Engineer: A histidine sits in a surface loop of our target, able both to stack against a side chain and to hydrogen-bond with it. The protein is a DUF4352 domain-containing protein from Salipaludibacillus neizhouensis, and we have an 84-residue minibinder designed against it.

Target sequence: MHGAGTKKDFWIVYKMRFAQYEEAIKNGAKFVIEGRASEDEEFSEHFGEKETFDFAVSEEQGKSIESSENFYKDSLIIDNMGTKEMIKEFTDINDTKEIDGVSITMEGLQYTEFTPNDLYEESFESFGDNEIVALTMKFQIENKSKETIDVYSLRTILDVNGGETRIQSHGMLEDINRTEVEVEPGSSSERLLVFLFDKKYFEIYENMVLEFGPLTGMEVGELFGGESVEFEIPKE

Starting binder: MFSTVVVFELENGEKVTAWIWALHGRVVVDLLGPDGSSQYNPLNVTAETEEEFEKILEKVVEELKELLEKGDFDKVDELEIEQD

The two are predicted to dock like this:
Amino acid sequence: MHGAGTKKDFWIVYKMRFAQYEEAIKNGAKFVIEGRASEDEEFSEHFGEKETFDFAVSEEQGKSIESSENFYKDSLIIDNMGTKEMIKEFTDINDTKEIDGVSITMEGLQYTEFTPNDLYEESFESFGDNEIVALTMKFQIENKSKETIDVYSLRTILDVNGGETRIQSHGMLEDINRTEVEVEPGSSSERLLVFLFDKKYFEIYENMVLEFGPLTGMEVGELFGGESVEFEIPKE
Amino acid sequence: MFSTVVVFELENGEKVTAWIWALHGRVVVDLLGPDGSSQYNPLNVTAETEEEFEKILEKVVEELKELLEKGDFDKVDELEIEQD
């Protein structure tokens, strides 16, 4: 048996079970597992070749598991990634900050316990067997400036306990794939931000502050001198 | 939309999950650490076909591996990928 001391990192490429994958392939999802010599005899699924193909997951609007009209429509809900159980909700916060001519309003937020379904277990593998808390925040961005805002590159960082831990929002879990990637002068956009926590670490976090910005332009870097704003994030 | 998940296992047994996807053609890397810490990089490259995505993915995975081997989880937002 070879010693593991010669490797410092591992590659793990997960594949959904084939029965589920055949249905997902109809929806454009593709996921490739590197085949092994003992499986080279199985036609069509084993190429015995050194090539690896990663799967592209088709976006399907309207899929929802246990979707509740009470949950913000982030990708955890819309793409049927699992189920949520409400822990705490803060509605009607409506805290507005300004970056030059851009108004940023935190309307509300939801803490939920999230349980991935079988199809998405690998996507949350870094949590292992631990429980997951999802924080989904709802923002309104009103652009009264003369600049077009690139929200695809939007930087939002959750500072925990004065910067001991810094967490960026998860763009794949936001509803960004269903919205414009920019906010033109005179326009508005609703944004959801999503943060994930291992519940045991979340339980000991005391202070959370969201840094929103700096904003960037489509053809230029930072706008408005690199200004950002902060939102105090209630946990309780 | 094209997407994949790659899991890196660090020396100490902890795992980092990379969500790599193309949104409106633009490739994005979203790393999730074991405590919920994360890094996000909307790369300045595009993939309009599955083949383009697979080629970019190979480069992204290689660069992420090098960063994580150095312990540079906090530098993912500095990652750049050359596109031919």

How do they meet?

Analyst: The structures are computer models, so every binding outcome is a prediction rather than a measurement. The histidine is the target's His170, and the binder lays a four-stranded sheet across its loop. One side of the sheet meets the target helix carrying Ser123 to Phe127, while the binder's Arg26 reaches the target's Asp150 and Tyr152.

Engineer: What does L10I do?

Analyst: It is predicted to be tolerated, with no real change. Neither leucine nor isoleucine at this spot in the binder's first strand keeps contact with the target, though the binder settles a little differently.

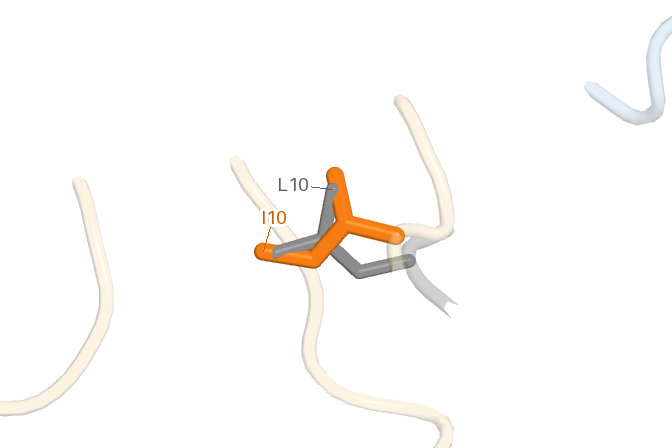
L10I, with no target residue near enough to draw; in the close-ups, old side chains are gray, new ones orange and target residues blue. Dashes in these pictures mark polar contacts in a single prediction; the description keeps to bonds found in a majority of the models.

Engineer: And L10V?

Analyst: The predicted effect is neutral. Valine makes no lasting contact either. The binder's Thr17 and Leu32 gain contacts with the target's Ser126, but to no net benefit, so Leu10 stays.

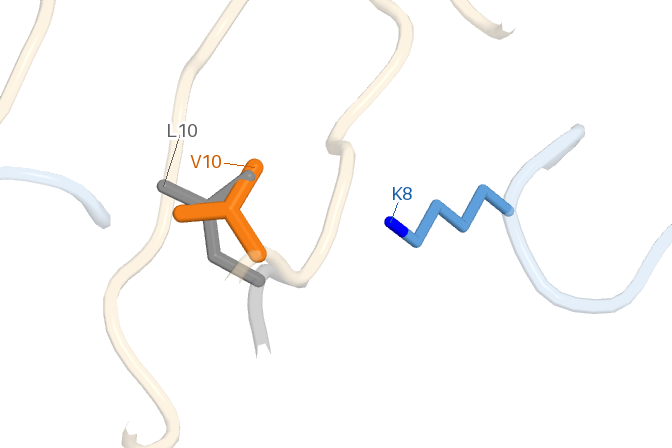
L10V, shown with the target's Lys8.

Engineer: What about Q39R+Y40F, in the fourth strand?

Analyst: The pair is predicted to be tolerated, without gain. The binder's Gln39 only grazes the target's Gln168. Arginine there hydrogen-bonds to the backbone of the target's Arg166, but also brings like charges together, which may cancel the benefit. Phe40 keeps the tyrosine's contacts with the target's Gln168 and Gly171.

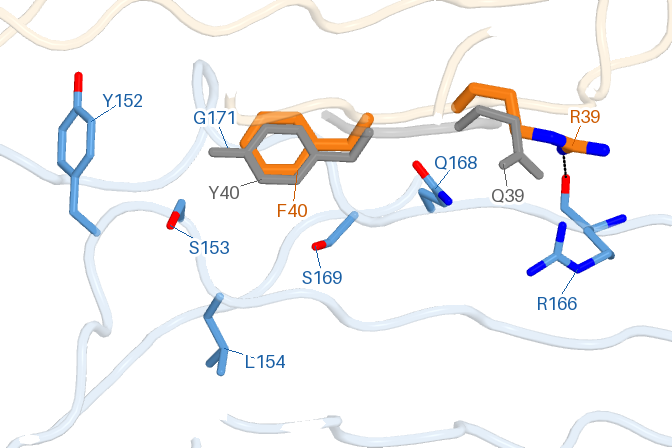
Q39R+Y40F near the target's Tyr152, Arg166, Gln168 and Gly171.

Engineer: How does S38A fare?

Analyst: It is expected to bind about as well as the start. The binder's Ser38 hydrogen-bonds to the backbone of the target's Gln168. Alanine gives that up and rests against the target's His170, so the serine's hydroxyl appears dispensable here.

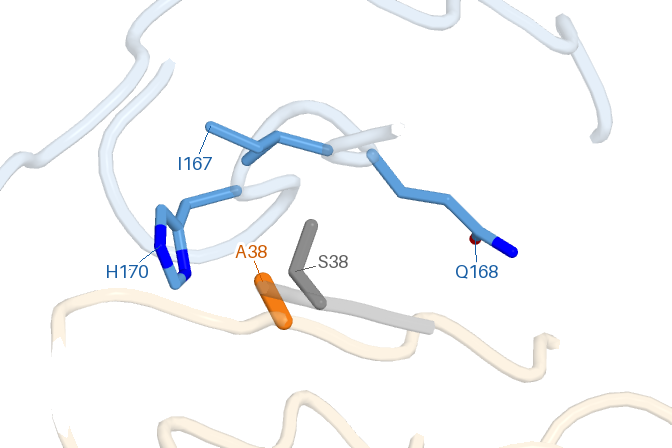
S38A beside the target's Ile167, Gln168 and His170.

Engineer: And E50Q, in the binder's helix?

Analyst: The predicted effect is neutral. Neither side chain holds on to the target, so removing the charge has little to act on.

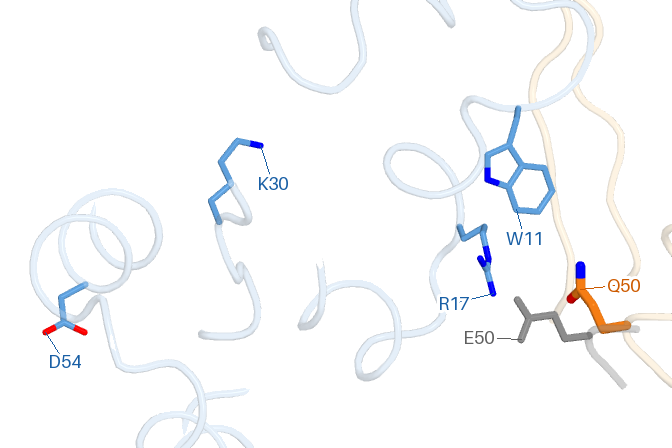
E50Q with the target's Trp11, Arg17, Lys30 and Asp54.

Engineer: What happens with R26E+L32A?

Analyst: This design is expected to be a weaker binder. The binder's Arg26 forms a salt bridge with the target's Asp150 and also engages Tyr152 and Ser153, while its Leu32 lies against the target's Phe127 and His170. The mutant cannot be placed reliably, so its contacts are unknown. Glutamate might repel the aspartate and alanine might leave a gap, but the blame cannot be divided.

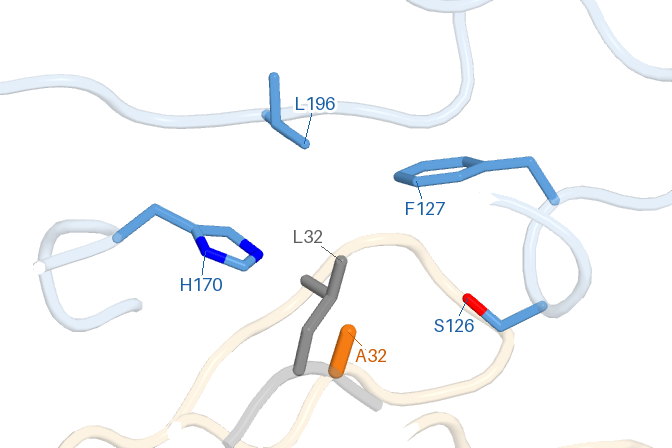
L32A with the target's Ser126, Phe127, His170 and Leu196.

Engineer: How about E11W+L23F?

Analyst: Predicted binding is essentially unchanged. The binder's Glu11 brushes the target's Lys8, and tryptophan finds no steady partner. At binder position 23, phenylalanine keeps the leucine's contact with the target's Tyr152 but trades Ile176 and Asn177 for Thr179. The starting design remains the running best.

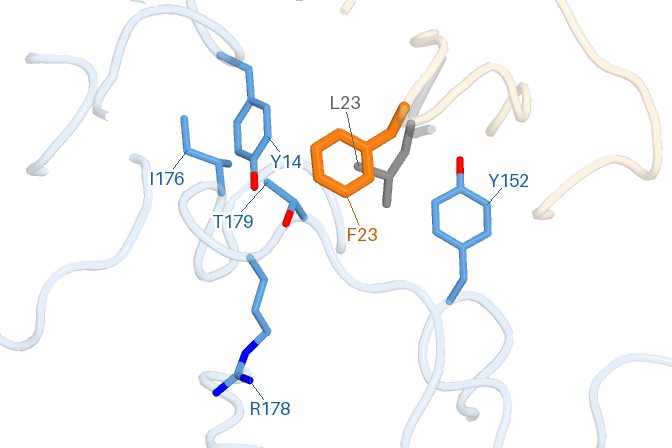
L23F among the target's Tyr152, Ile176, Arg178 and Thr179.

Engineer: What does T17V+L32Q do?

Analyst: It is predicted to bind more tightly, and becomes the running best. The binder's Thr17 touches the target's Ser123 and hydrogen-bonds to the backbone of Ser126. Valine, similar in shape but nonpolar, loses that bond and nestles against Ser123, Glu125 and Ser126. The binder's Gln32 keeps the leucine's contacts with the target's Phe127 and His170, and adds a hydrogen bond to the histidine. Glutamine plausibly suits this partly polar patch, since its stem can pack while its amide bonds. Either mutation could account for the gain.

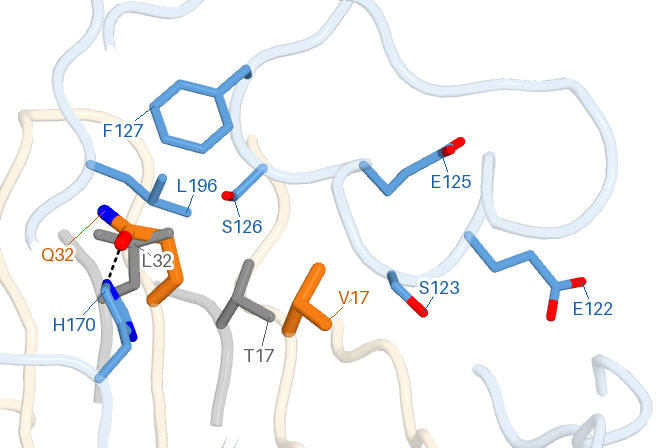
T17V+L32Q against the target's Ser123, Glu125, Ser126, Phe127 and His170.

Engineer: With those carried forward, what about G36D+Y40S?

Analyst: The predicted effect is positive, and this is the new running best. The binder's Gly36 hardly reaches the target's Ile167. Aspartate fits against the target's Phe197, Asp198, Tyr201 and Tyr205, hydrogen-bonding to the Asp198 backbone and to Tyr205. The binder's Ser40 loses the tyrosine's bond to the backbone of the target's Tyr152, but keeps its main-chain bond to Gln168. Nearby, the binder's Ser38 now pairs backbone to backbone with Gln168, while its Asp30 loses a hydrogen bond to His170. The newly occupied aromatic patch is an attractive explanation, though neither mutation is seen alone.

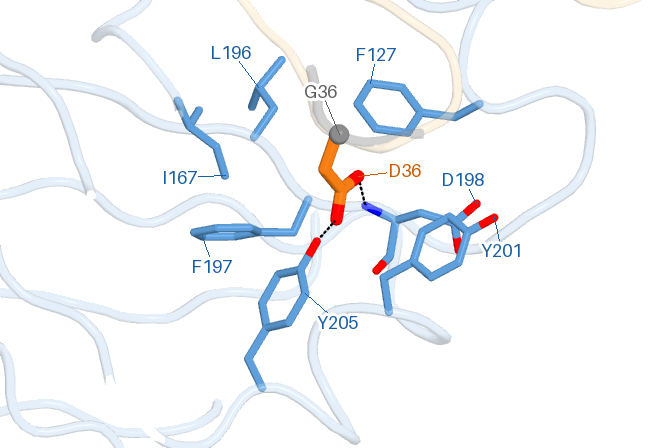
G36D with the target's Ile167, Phe197, Asp198, Tyr201 and Tyr205.

Engineer: What comes of T4M+W19I?

Analyst: It is expected to be a much weaker binder. The binder's Trp19 spans the target's Met81, Ser123, His170, Met172 and Leu173, whereas isoleucine reaches only Ser123. At binder position 4, threonine skims the target's Met16 and Arg17, and methionine leans on its Lys15, while neighbors in that first strand lose contacts. Losing the broad indole ring is the likelier cause, but the methionine may contribute.

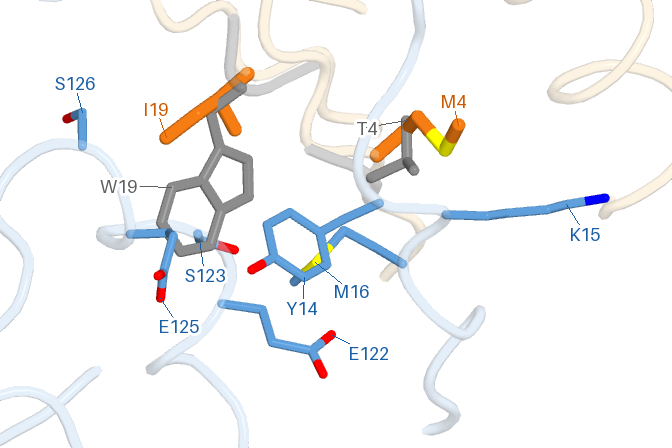
T4M+W19I with the target's Lys15, Met16, Glu122 and Ser123.

Engineer: And E50W?

Analyst: It is predicted to be tolerated but brings no advantage. Like glutamate and glutamine, tryptophan at this binder position makes no persistent contact with the target.

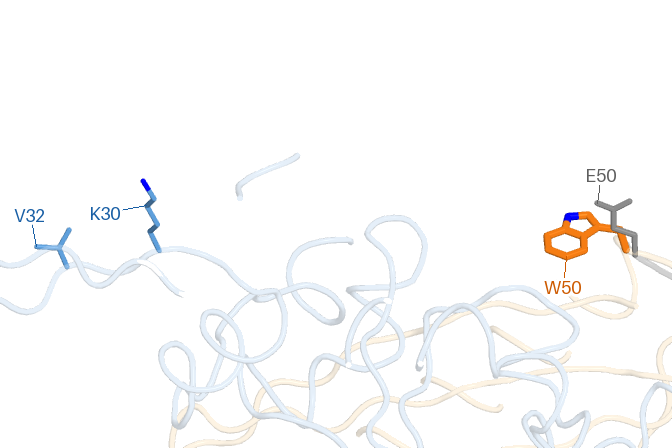
E50W near the target's Lys30 and Val32.

Engineer: What about R26T+D36N?

Analyst: That design is predicted to bind more weakly than the running best. The binder's Thr26 still touches the target's Tyr152, but the arginine's salt bridge to Asp150 and its main-chain bond to Tyr152 are gone. The binder's Asn36 keeps the aspartate's hydrogen bonds and most of its packing, except against the target's Tyr205. That points toward the arginine, as does R26E+L32A, although neither design isolates it.

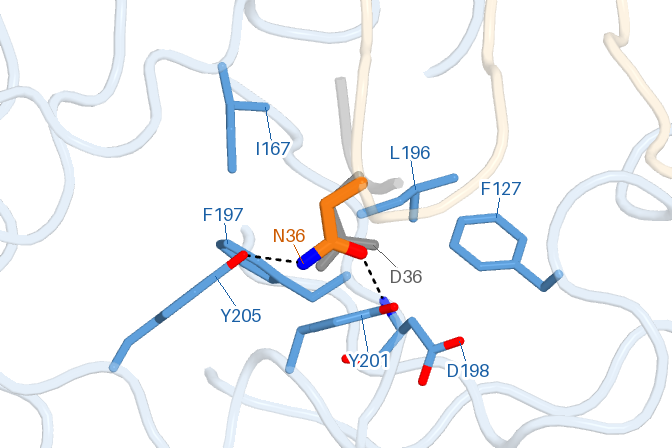
D36N beside the target's Phe197, Asp198, Tyr201 and Tyr205.

Engineer: How does V17L do?

Analyst: It is predicted to be severely damaging. The binder's Val17 fits against the target's Ser123, Glu125 and Ser126. Leucine touches Phe124 and Ser126 instead, and the binder's Val6 and Val7 lose contacts as it repositions. Threonine and valine are both short and branch next to the backbone, so the longer leucine probably fits poorly against this helix.

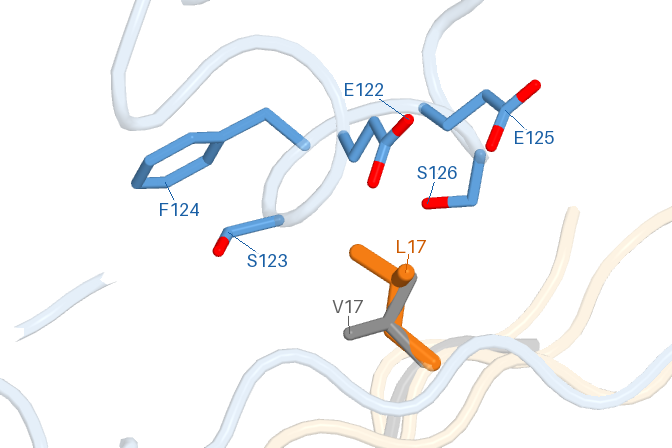
V17L along the target's Glu122, Ser123, Phe124, Glu125 and Ser126.

Engineer: And Q39T+E54A?

Analyst: The predicted effect is neutral. Threonine at binder position 39 only grazes the target's Gln168, as glutamine does, and position 54 has no stable contact before or after.

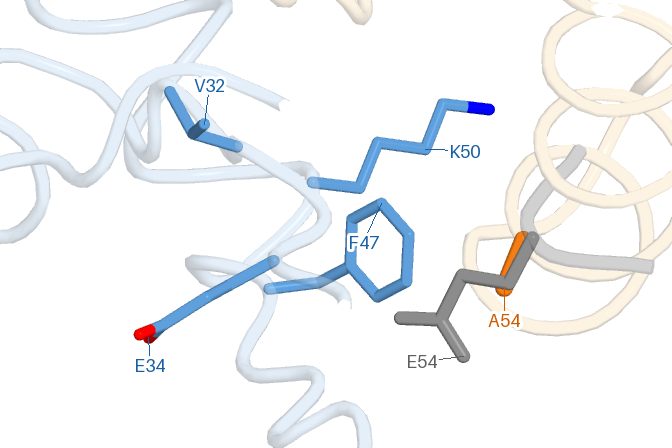
E54A with the target's Val32, Glu34, Phe47 and Lys50.

Engineer: What does S38P do?

Analyst: It is predicted to bind far more weakly. The binder's Ser38 bonds to the backbone of the target's Gln168 through both its main chain and its side chain. Proline loses these bonds and merely rests against the target's Ile167. Alanine is tolerated in the starting design, so the likely trouble is proline's backbone, which has no amide hydrogen to donate and can distort a strand.

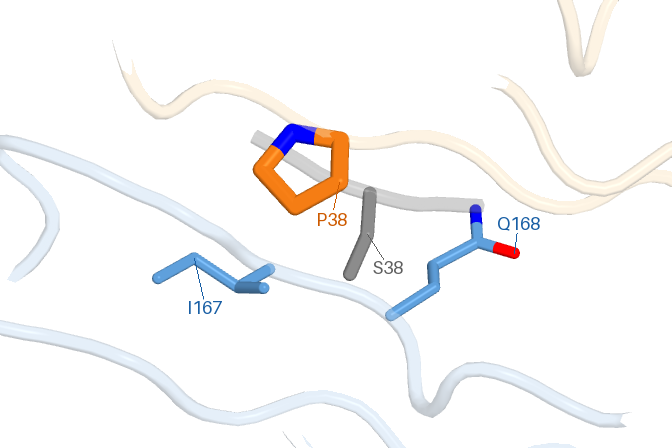
S38P next to the target's Ile167 and Gln168.

Engineer: What about L67H, in the binder's helix?

Analyst: It is predicted to be advantageous, and is kept as the running best. Neither leucine nor histidine there has steady contact with the target. As the binder repositions, its Ser38 gains a backbone-to-backbone bond with the target's Arg166, and its Val7 leaves the target's Glu122. Any benefit seems indirect, and the contacts do not show how the histidine produces it.

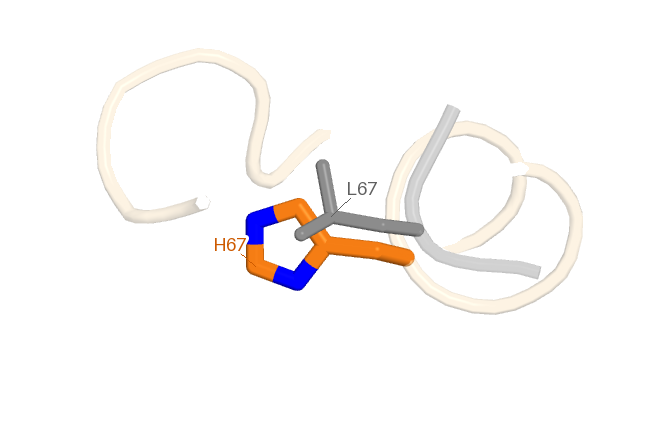
L67H, with no target residue close enough to appear.

Engineer: And V16A?

Analyst: The predicted effect is negative. Neither residue at this spot in the binder's second strand holds the target. Some contacts appear elsewhere, but the bond between the binder's Ser38 and the target's Arg166 disappears. Valine favors strands more than alanine does, so it may help support the sheet.

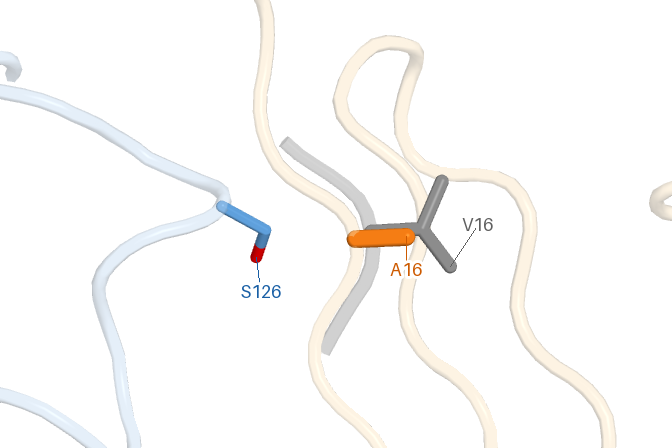
V16A with the target's Ser126.

Engineer: How about L57V?

Analyst: It is expected to be a weaker binder. This position in the binder's helix has no lasting target contact either way. The binder's Asp35 gains a hydrogen bond to the target's Tyr201, but the backbone bond to Arg166 is again lost. Valine is smaller and less suited to helices, so it may loosen the fold, though the contacts leave the cause open.

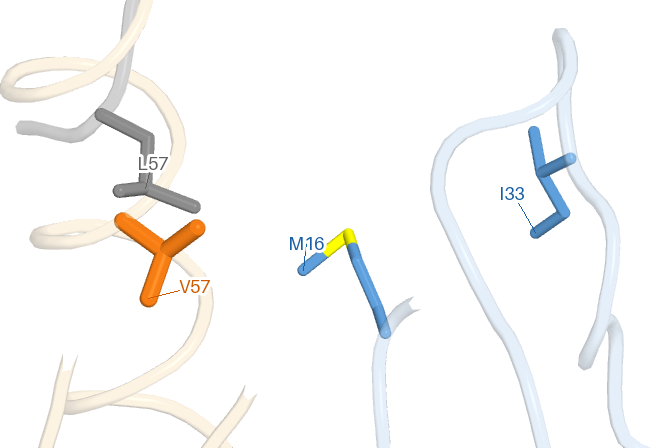
L57V with the target's Met16 and Ile33.

Engineer: Which design comes out best overall?

Analyst: The one carrying T17V+L32Q+G36D+Y40S+L67H. It is predicted to bind much more tightly than the start, and its interface is modelled with confidence.

Final binder: MFSTVVVFELENGEKVVAWIWALHGRVVVDLQGPDDSSQSNPLNVTAETEEEFEKILEKVVEELKEHLEKGDFDKVDELEIEQD

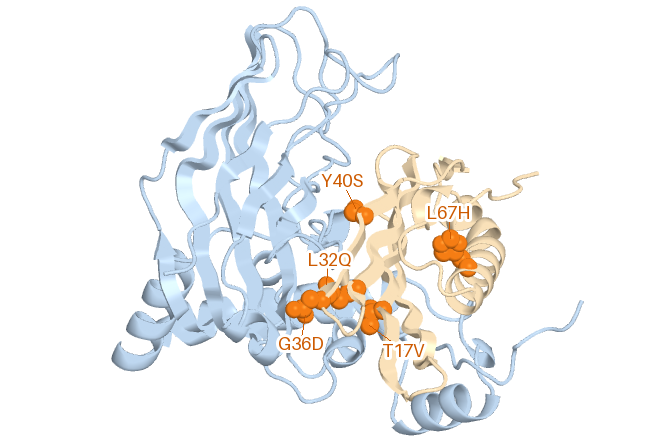
The whole final complex, with the target pale blue, the binder pale orange and side chains that differ from the start as orange spheres.

Engineer: So what does this target want from a binder?

Analyst: The predictions favor a sheet whose edge, at binder positions 38 and 40, hydrogen-bonds along the target's Arg166 and Gln168. They favor a short, branched side chain such as Val17 against the target's helix, and a broad aromatic such as Trp19 reaching from its Ser123 to Met172. On the polar side, they favor Arg26 opposite the target's Asp150, Gln32 bonding to its His170, and Asp36 bonding to its Tyr205 and Asp198 backbone. The evidence for positions 19, 26, 32 and 36 comes from paired mutations, so it is less certain.

The models argue against proline at binder position 38, leucine at 17, and probably replacing Trp19 or Arg26. The substitutions tried at 10, 39 and 50 matter little. Positions without target contact still need care: the predictions favor histidine at 67, and disfavor shrinking Val16 or Leu57.